Scientist: The target is a Mur ligase domain-containing protein from Erysipelothrix: MKQLNLNTIGQWSSGIVDGNGAVDGINVDTRFVKEGDLFVCLRGERVDGHTFAQTAIDNGATALLVDHKLETLDVPQIIVEDTLVALQKIAKGYRNTLSAYFIGITGSNGKTSTKDILFSILAPLGKTIATYKNQNTEIGTYLNLFRMDEDTQYGIFEMGLDFPNDVAVMTEIVRPHAAMVTSLAPTHIVNFEDIHHIAREKFAIFNHVQDKDMAFYQGDFQEYRQLDRDSIHLVTMPIMNIL

The starting minibinder is: MSEAEKEYEKELKEAFEEMRELTKEELAIWREENNNKLSDKAIVKFILSELTRLISEADRRWRAR

Modelled complex:
Amino acid sequence: MKQLNLNTIGQWSSGIVDGNGAVDGINVDTRFVKEGDLFVCLRGERVDGHTFAQTAIDNGATALLVDHKLETLDVPQIIVEDTLVALQKIAKGYRNTLSAYFIGITGSNGKTSTKDILFSILAPLGKTIATYKNQNTEIGTYLNLFRMDEDTQYGIFEMGLDFPNDVAVMTEIVRPHAAMVTSLAPTHIVNFEDIHHIAREKFAIFNHVQDKDMAFYQGDFQEYRQLDRDSIHLVTMPIMNIL
Amino acid sequence: MSEAEKEYEKELKEAFEEMRELTKEELAIWREENNNKLSDKAIVKFILSELTRLISEADRRWRAR
């Protein structure tokens, strides 16, 4: 990623910067911390990331993002009210500094294969970053943004949908220029009202697509065609001989 | 990912591998015809158009089974 001054990160996150310096990366897992990283102390369901702050420093972290000052540590700290909310703000701020062409991919089936083939075609044309493995959740999306720099020409973001608003939240951060919805199935249906709710949630990937010709969906699905008809100003799917 | 979803992903990946080189060749010809001055948007539109068509064909075959 681009090197970031701690004061810039503090401004984006509304954090108090205790110290000074810059970071060359951002990570949430001590196993992946590299020299020069900001380590983000997230409060998980089972473990508190603040308990790993010293391990992250030992692995090369040069700064911490925390929700309270940790005593007796030798690195700068950025203190925020909520480290997950701050991480989202930092990702949004960093996204705004990038000039790459952003592509979003969602759907019930076919996301990973579509991402992989799109990457294989674009990568020879310019520096391309795609969602790493299956890191298609909110935190994974933020970490994939931090793999990009000013030389990155294409960013390919696979977005998963397990719960309502998952795609909408990631879309507000990534703001794809172009997007595709691959398929529709009742995946994770217990978390949704019905298949129409799933379809609406996937269509949130188009919320920032300015050119309607760059919004792609599978026209065989009535649920998607209905959404297209009802939201003519949000999404216009090019008819690509799919119907 | 369920076993059914894994089978669909495998079938789709096989279809994409068969078409990958054709898509690259068509794109290369189109770029040459435009002196390699195609915008990122134009390149992405071409590729997503082809992938959307291929996904639709694969999905129809899979659902018909």
């Amino acid at each position: 990623m681009k090197q970031l001054n701690l004061n810039t990160i503090g401004q984006w996150s509304s954090g108090i910067v205790d110290g000074n310096g810059a970071v060359d990366g951002i990570n949430v897992d001590t196993r992946f911390v590299k020299e020069g990283d900001l380590f983000v102390c997230l409060r998980g369901e089972r473990v508190d990331g603040h308990t790993f702050a010293q391990t992250a420093i030992d692995n090369g972290a040069t700064a911490l993002l925390v929700d309270h000052k940790l005593e007796t540590l030798d690195v700068p700290q950025i203190i925020v009210e909520d480290t997950l909310v701050a991480l989202q703000k930092i990702a949004k701020g960093y996204r705004n500094t990038l000039s790459a062409y952003f592509i979003g991919i969602t759907g019930s089936n076919g996301k990973t294969s579509t991402k992989d083939i799109l990457f294989s075609i674009l990568a020879p044309l310019g520096k391309t970053i795609a969602t790493y493995k299956n890191q298609n959740t909110e935190i994974g999306t933020y970490l994939n943004l931090f793999r990009m720099d000013e030389d990155t020409q294409y960013g390919i973001f696979e977005m998963g949908l397990d719960f309502p608003n998952d795609v909408a939240v990631m879309t507000e951060i990534v703001r794809p220029h172009a997007a595709m919805v691959t398929s529709l199935a009742p995946t994770h249906i217990v978390n949704f009202e019905d298949i129409h709710h799933i379809a609406r949630e996937k269509f949130a990937i188009f919320n920032h697509v300015q050119d309607k010709d760059m919004a792609f969906y599978q026209g065989d699905f009535q649920e998607y065609r209905q959404l297209d008809r009802d939201s003519i100003h949000l999404v216009t799917m090019p008819i690509m001989n799919i119907l | 990912m369920s076993e059914a979803e894994k089978e669909y992903e495998k079938e789709l990946k096989e279809a994409f591998e068969e078409m990958r080189e054709l898509t690259k060749e068509e794109l290369a010809i189109w770029r040459e015809e435009n002196n390699n001055k195609l915008s990122d948007k134009a390149i992405v539109k071409f590729i997503l158009s082809e992938l959307t068509r291929l996904i639709s064909e694969a999905d129809r075959r899979w659902r018909a089974r």

Colleague: The structures and binding effects are plausible, but they are computed rather than measured.

Scientist: The first variant makes the binder replacements A15R, F16L and S49A. F16 lies against target S113, T114 and I117, S49 grazes target F216, and A15 has no lasting contact. What happens?

Colleague: The combination is expected to enhance affinity and becomes the running best. L16 keeps S113 and I117 but leaves T114, while R15 makes no lasting contact and A49 still grazes F216. The smaller leucine may fit this target helix better, though no replacement is isolated.

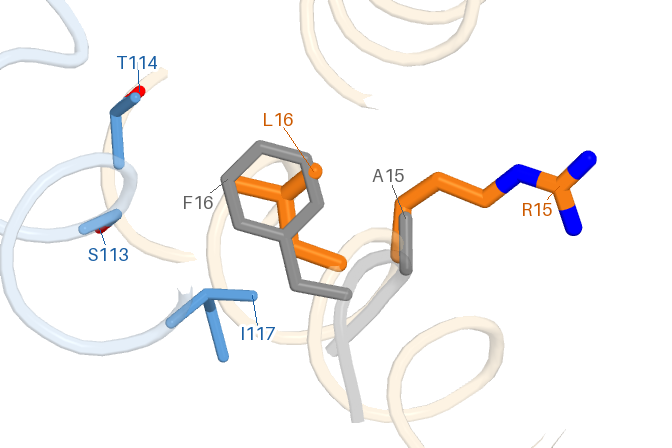
F16L and A15R with target S113, T114 and I117, showing old side chains in gray, new ones in orange and target residues in blue. Dashes in these pictures mark polar contacts in a single prediction; the text follows the consensus of the predictions, so the two can differ.

Scientist: What about D40S? The aspartate contacts target Y101 and Y154, and hydrogen-bonds to Q153 and Y154.

Colleague: Predicted affinity holds level, so the running best stays. Serine retains everything except the Q153 bond, suggesting that this bond and the charge are dispensable.

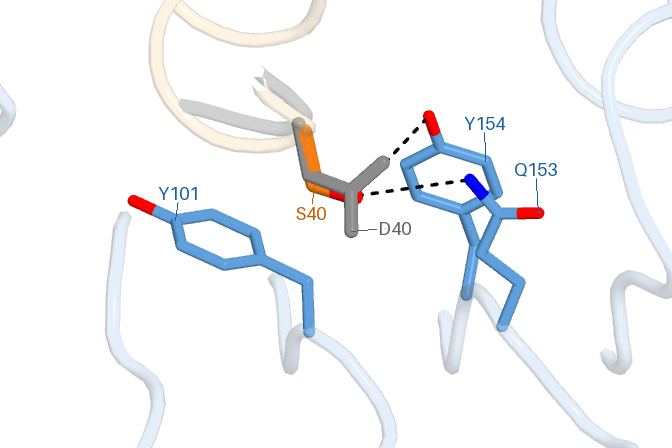
D40S beside target Y101, Q153 and Y154.

Scientist: Next come K13E, E17D and I55P. K13 brushes target S113, E17 meets I117, and I55 rests against T114, M180, T182 and Q218.

Colleague: They are computed to be strongly unfavorable and are dropped. P55 keeps only Q218, while E13 and D17 just skim their partners. Proline lacks the backbone hydrogen that a helix uses for bonding, so it may distort the binder's second helix, although the other replacements could contribute.

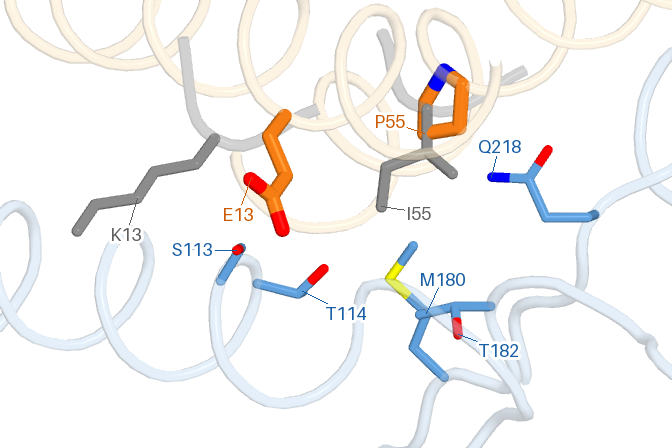
I55P and K13E with target S113, T114, M180, T182 and Q218.

Scientist: And S56A? The serine hydrogen-bonds to target D220 and, through its backbone, to Q218.

Colleague: It is computed to be neutral and is not kept. Alanine preserves the backbone bond but has no hydroxyl for D220, an interaction that apparently adds little.

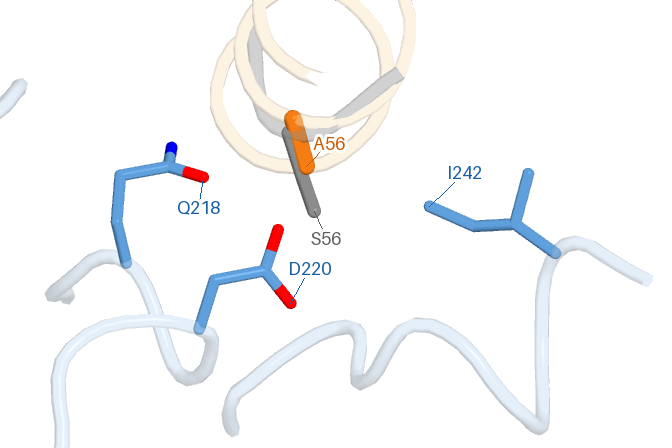
S56A with target Q218, D220 and I242.

Scientist: How do L12H, I43L and R60A fare? L12 touches target G110, I43 touches L125, and R60 forms a salt bridge with D220.

Colleague: This variant is expected to reduce affinity and is set aside. H12 still meets G110, L43 only grazes target L125 and Y154, and A60 contacts target L243 instead of D220. Looser packing or the lost bridge could be responsible.

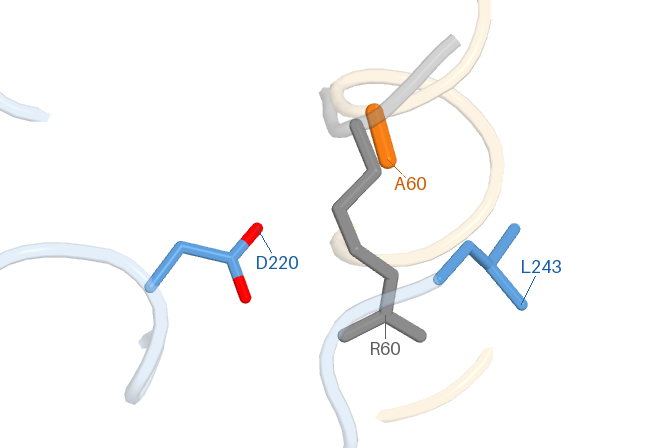
R60A with target D220 and L243.

Scientist: What does L54D do? That leucine, in the second helix, has no persistent target contact.

Colleague: The replacement is computed to be favorable and joins the running best. D54 has no persistent contact either, but binder R20, L48 and L51 gain target I121, M180 and I117, respectively, while binder I55 loses M180. The helices may settle differently; no direct contact explains the gain.

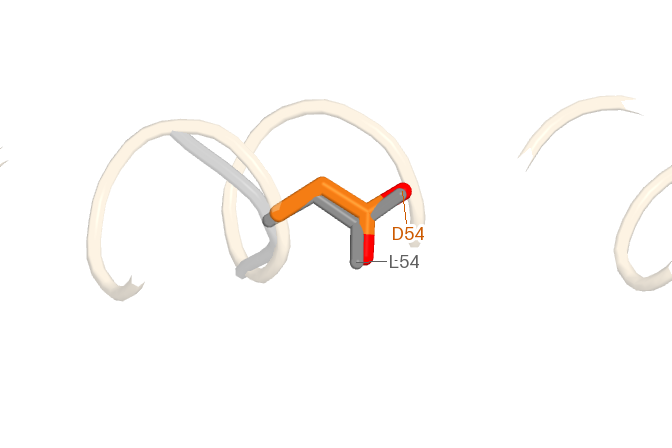
L54D, with no target residue near enough to draw.

Scientist: Then K41E. The lysine lies along target Y101 and M214 and forms a salt bridge with D211.

Colleague: Little change in affinity is expected, and lysine stays. Glutamate keeps Y101 and M214 while putting a like charge near D211, so packing seems to matter more than charge here.

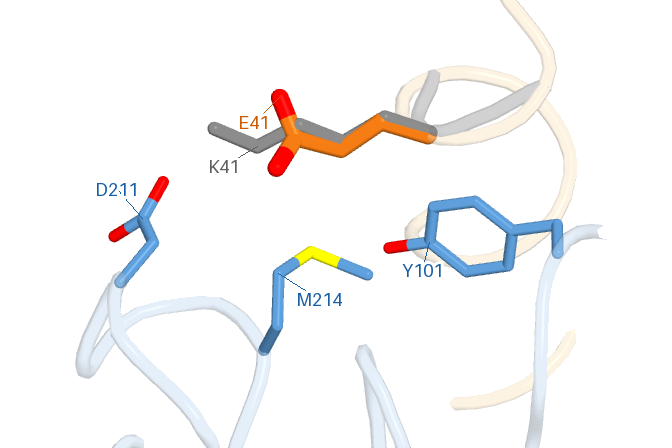
K41E beside target Y101, D211 and M214.

Scientist: What of A49L, where alanine just reaches target F216?

Colleague: The computed effect is negligible, so alanine remains. Leucine rests against target F216 and M237, but this extra hydrophobic contact brings no evident benefit.

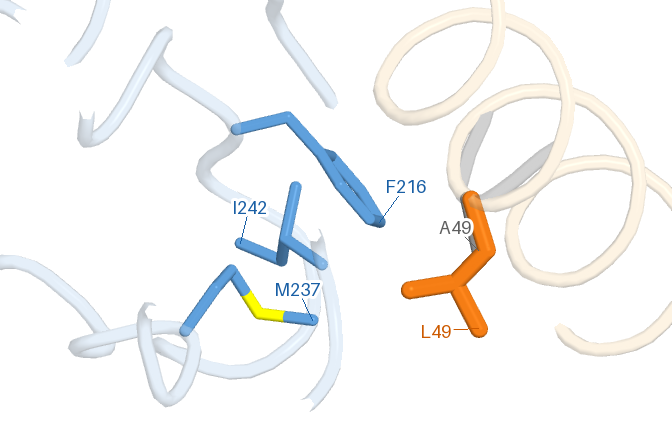
A49L with target F216, M237 and I242.

Scientist: Consider R20Q, R31F and K41V. R20 contacts target I117 and I121, R31 contacts L125, and K41 meets Y101, D211 and M214.

Colleague: Together they are expected to reduce affinity, and none is kept. Q20 trades I121 for a hydrogen bond to target S120, F31 retains L125, and V41 loses D211. Since K41E loses that bridge harmlessly, the cost may come from replacing the arginines or from valine's poor fit to a helix.

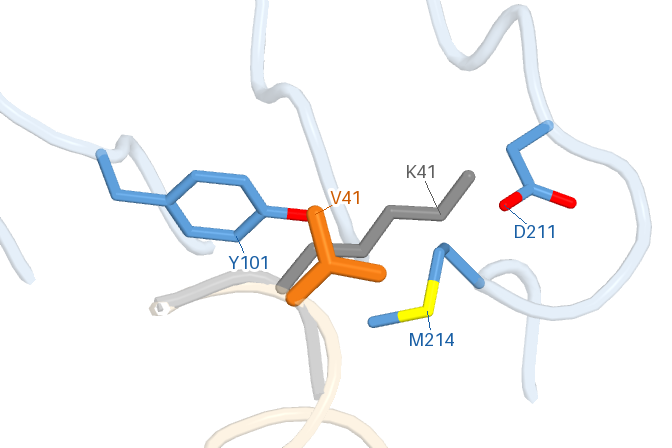
K41V with target Y101, D211 and M214.

Scientist: And E9P, K13Q and L48Y? E9 touches target N109 and hydrogen-bonds to the G110 backbone, K13 skims S113, and L48 sits among I103, L118, M180 and F216.

Colleague: That variant is computed to be highly unfavorable and is discarded. The binder shifts on the target, P9 and Q13 hold no contacts, and Y48 keeps only M180 and F216. Tyrosine may be too bulky and polar for this hydrophobic patch, and proline may disturb the first helix.

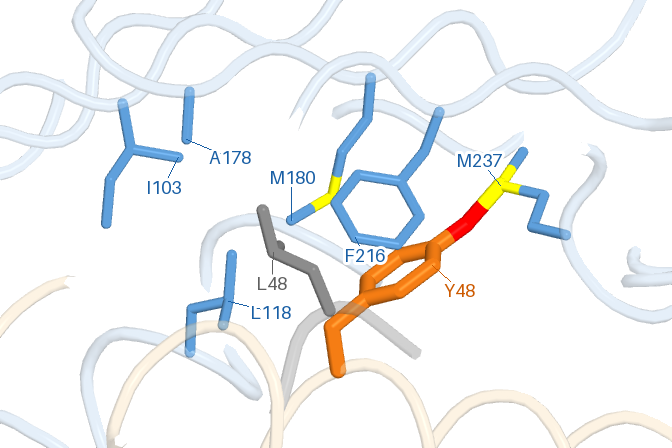
L48Y among target I103, L118, A178, M180, F216 and M237.

Scientist: What about I47L, I55V and R60E? I47 nestles against target L118, I121 and L122, I55 touches Q218, and R60 pairs with D220.

Colleague: Affinity is expected to stay about the same, leaving the running best in place. L47 keeps its partners, V55 adds target M180, and E60 loses the bridge. Similar hydrophobic side chains seem acceptable and the bridge looks optional, though opposing effects could cancel.

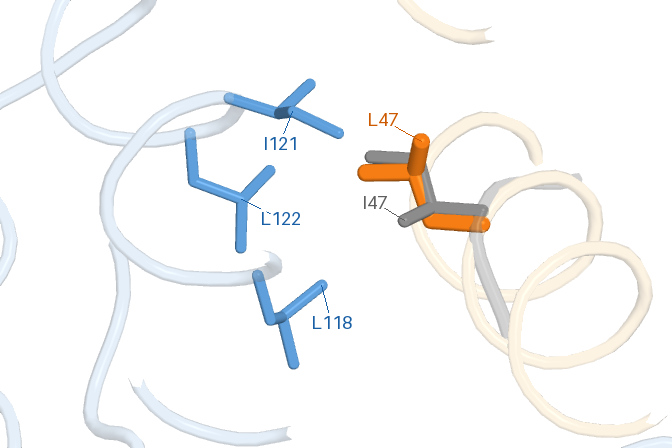
I47L against target L118, I121 and L122.

Scientist: Now T23V, K45I and R53D. T23 touches target I121, K45 meets M214 and forms a salt bridge with D213, and R53 has no regular partner.

Colleague: These are expected to reduce affinity sharply and are dropped. V23 keeps I121, I45 touches D213 and M214 without the bridge, and D53 remains unpartnered. Binder L48 and L51 also lose target I103 and I117, respectively. Making this helix more negative near target aspartates may hurt, but the replacements are not separated.

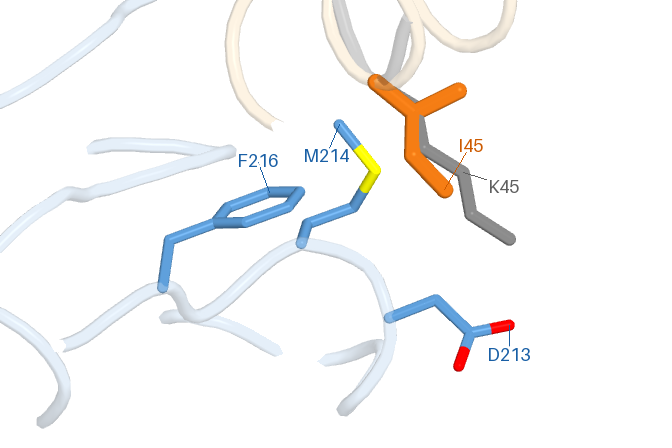
K45I with target D213, M214 and F216.

Scientist: How about Y8G, L16F and R31E, all in the first helix? Y8 meets target N109, L16 meets S113 and I117, and R31 meets L125.

Colleague: The set is computed to be very unfavorable and is not adopted. G8 and E31 lose their contacts, and binder E9 lets go of target N109 and G110, while F16 keeps leucine's partners. The helix plausibly loses its hold at both ends, with flexible glycine loosening it further.

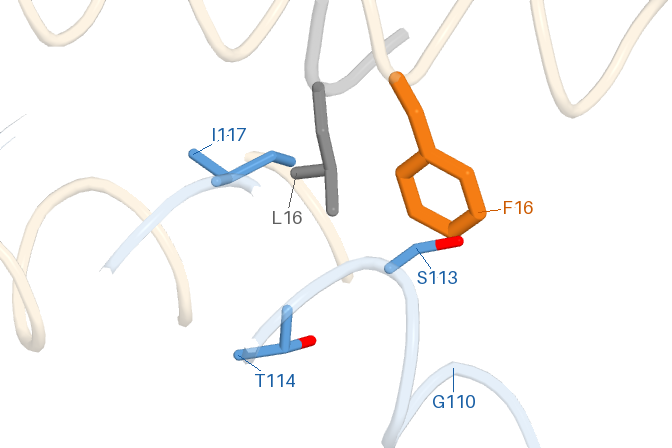
L16F with target G110, S113, T114 and I117.

Scientist: What does K41M do, given lysine's contacts with target Y101, D211 and M214?

Colleague: Predicted affinity is essentially unchanged, so lysine stays. Methionine keeps Y101 and M214 without the salt bridge, supporting the reading of K41E.

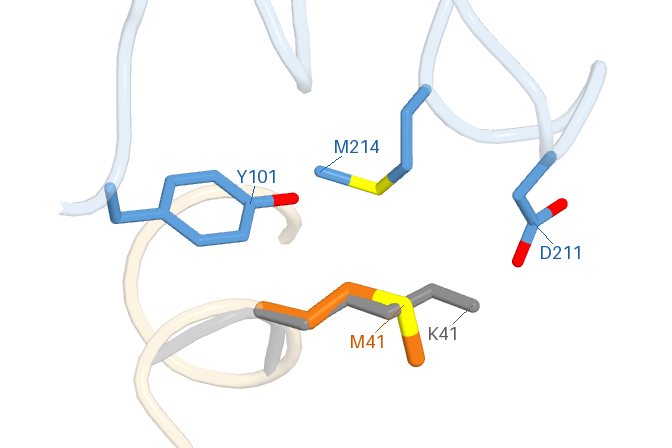
K41M beside target Y101, D211 and M214.

Scientist: And T52V? The threonine's backbone hydrogen-bonds to target Q218.

Colleague: It comes out neutral in the predictions and is not kept. Valine contacts target M180, while binder positions 52, 55 and 56 all lose Q218. New hydrophobic packing may offset those losses.

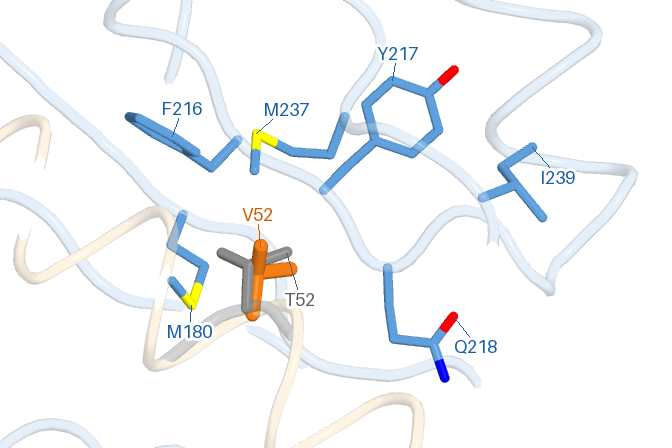
T52V with nearby target residues, including M180, F216 and Q218.

Scientist: What about A49S, restoring serine where alanine brushes target F216?

Colleague: No appreciable change in affinity is expected, and alanine stays. Serine brushes F216 too, suggesting that the first variant owes its gain more to A15R, F16L or both.

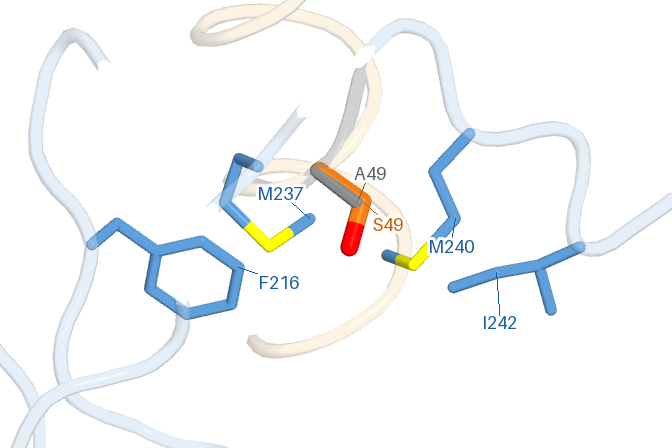
A49S with target F216, M237, M240 and I242.

Scientist: Which design is best overall?

Colleague: The one carrying A15R, F16L, S49A and L54D. Together they are expected to enhance affinity greatly over the start, and the interface is predicted with confidence. Its sequence is: MSEAEKEYEKELKERLEEMRELTKEELAIWREENNNKLSDKAIVKFILAELTRDISEADRRWRAR

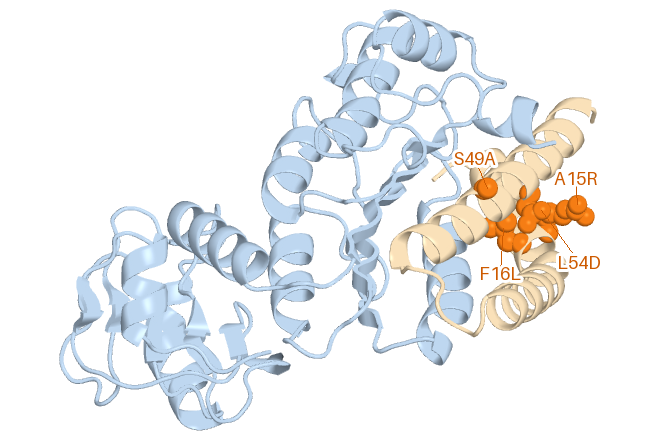
The final complex, with the target pale blue, the binder pale orange and side chains that differ from the start as orange spheres.

Scientist: So what does this target want from a binder?

Colleague: The predictions favor aliphatic side chains at binder 44, 47, 48 and 51, covering the target's hydrophobic surface around I103, L118, I121, M180 and F216, with isoleucine or valine at binder 55. Along the first helix, they favor keeping L16 and R20 against target I117, with Y8 and E9 at the target's N109–G110 loop and R31 reaching target L125.

Polar contacts appear more negotiable. Binder 40 accepts aspartate or serine, 41 accepts long side chains regardless of charge, and the bonds to target D220 each seem dispensable. Binder K45 is worth keeping opposite target D213, though its role is not isolated, and aspartate is favored over leucine at binder 54, outside the contact surface.

Judging from combined replacements only, the predictions argue against proline or glycine in the contacting helices, tyrosine at binder 48, and stripping positive charge from binder 31, 45 and 53.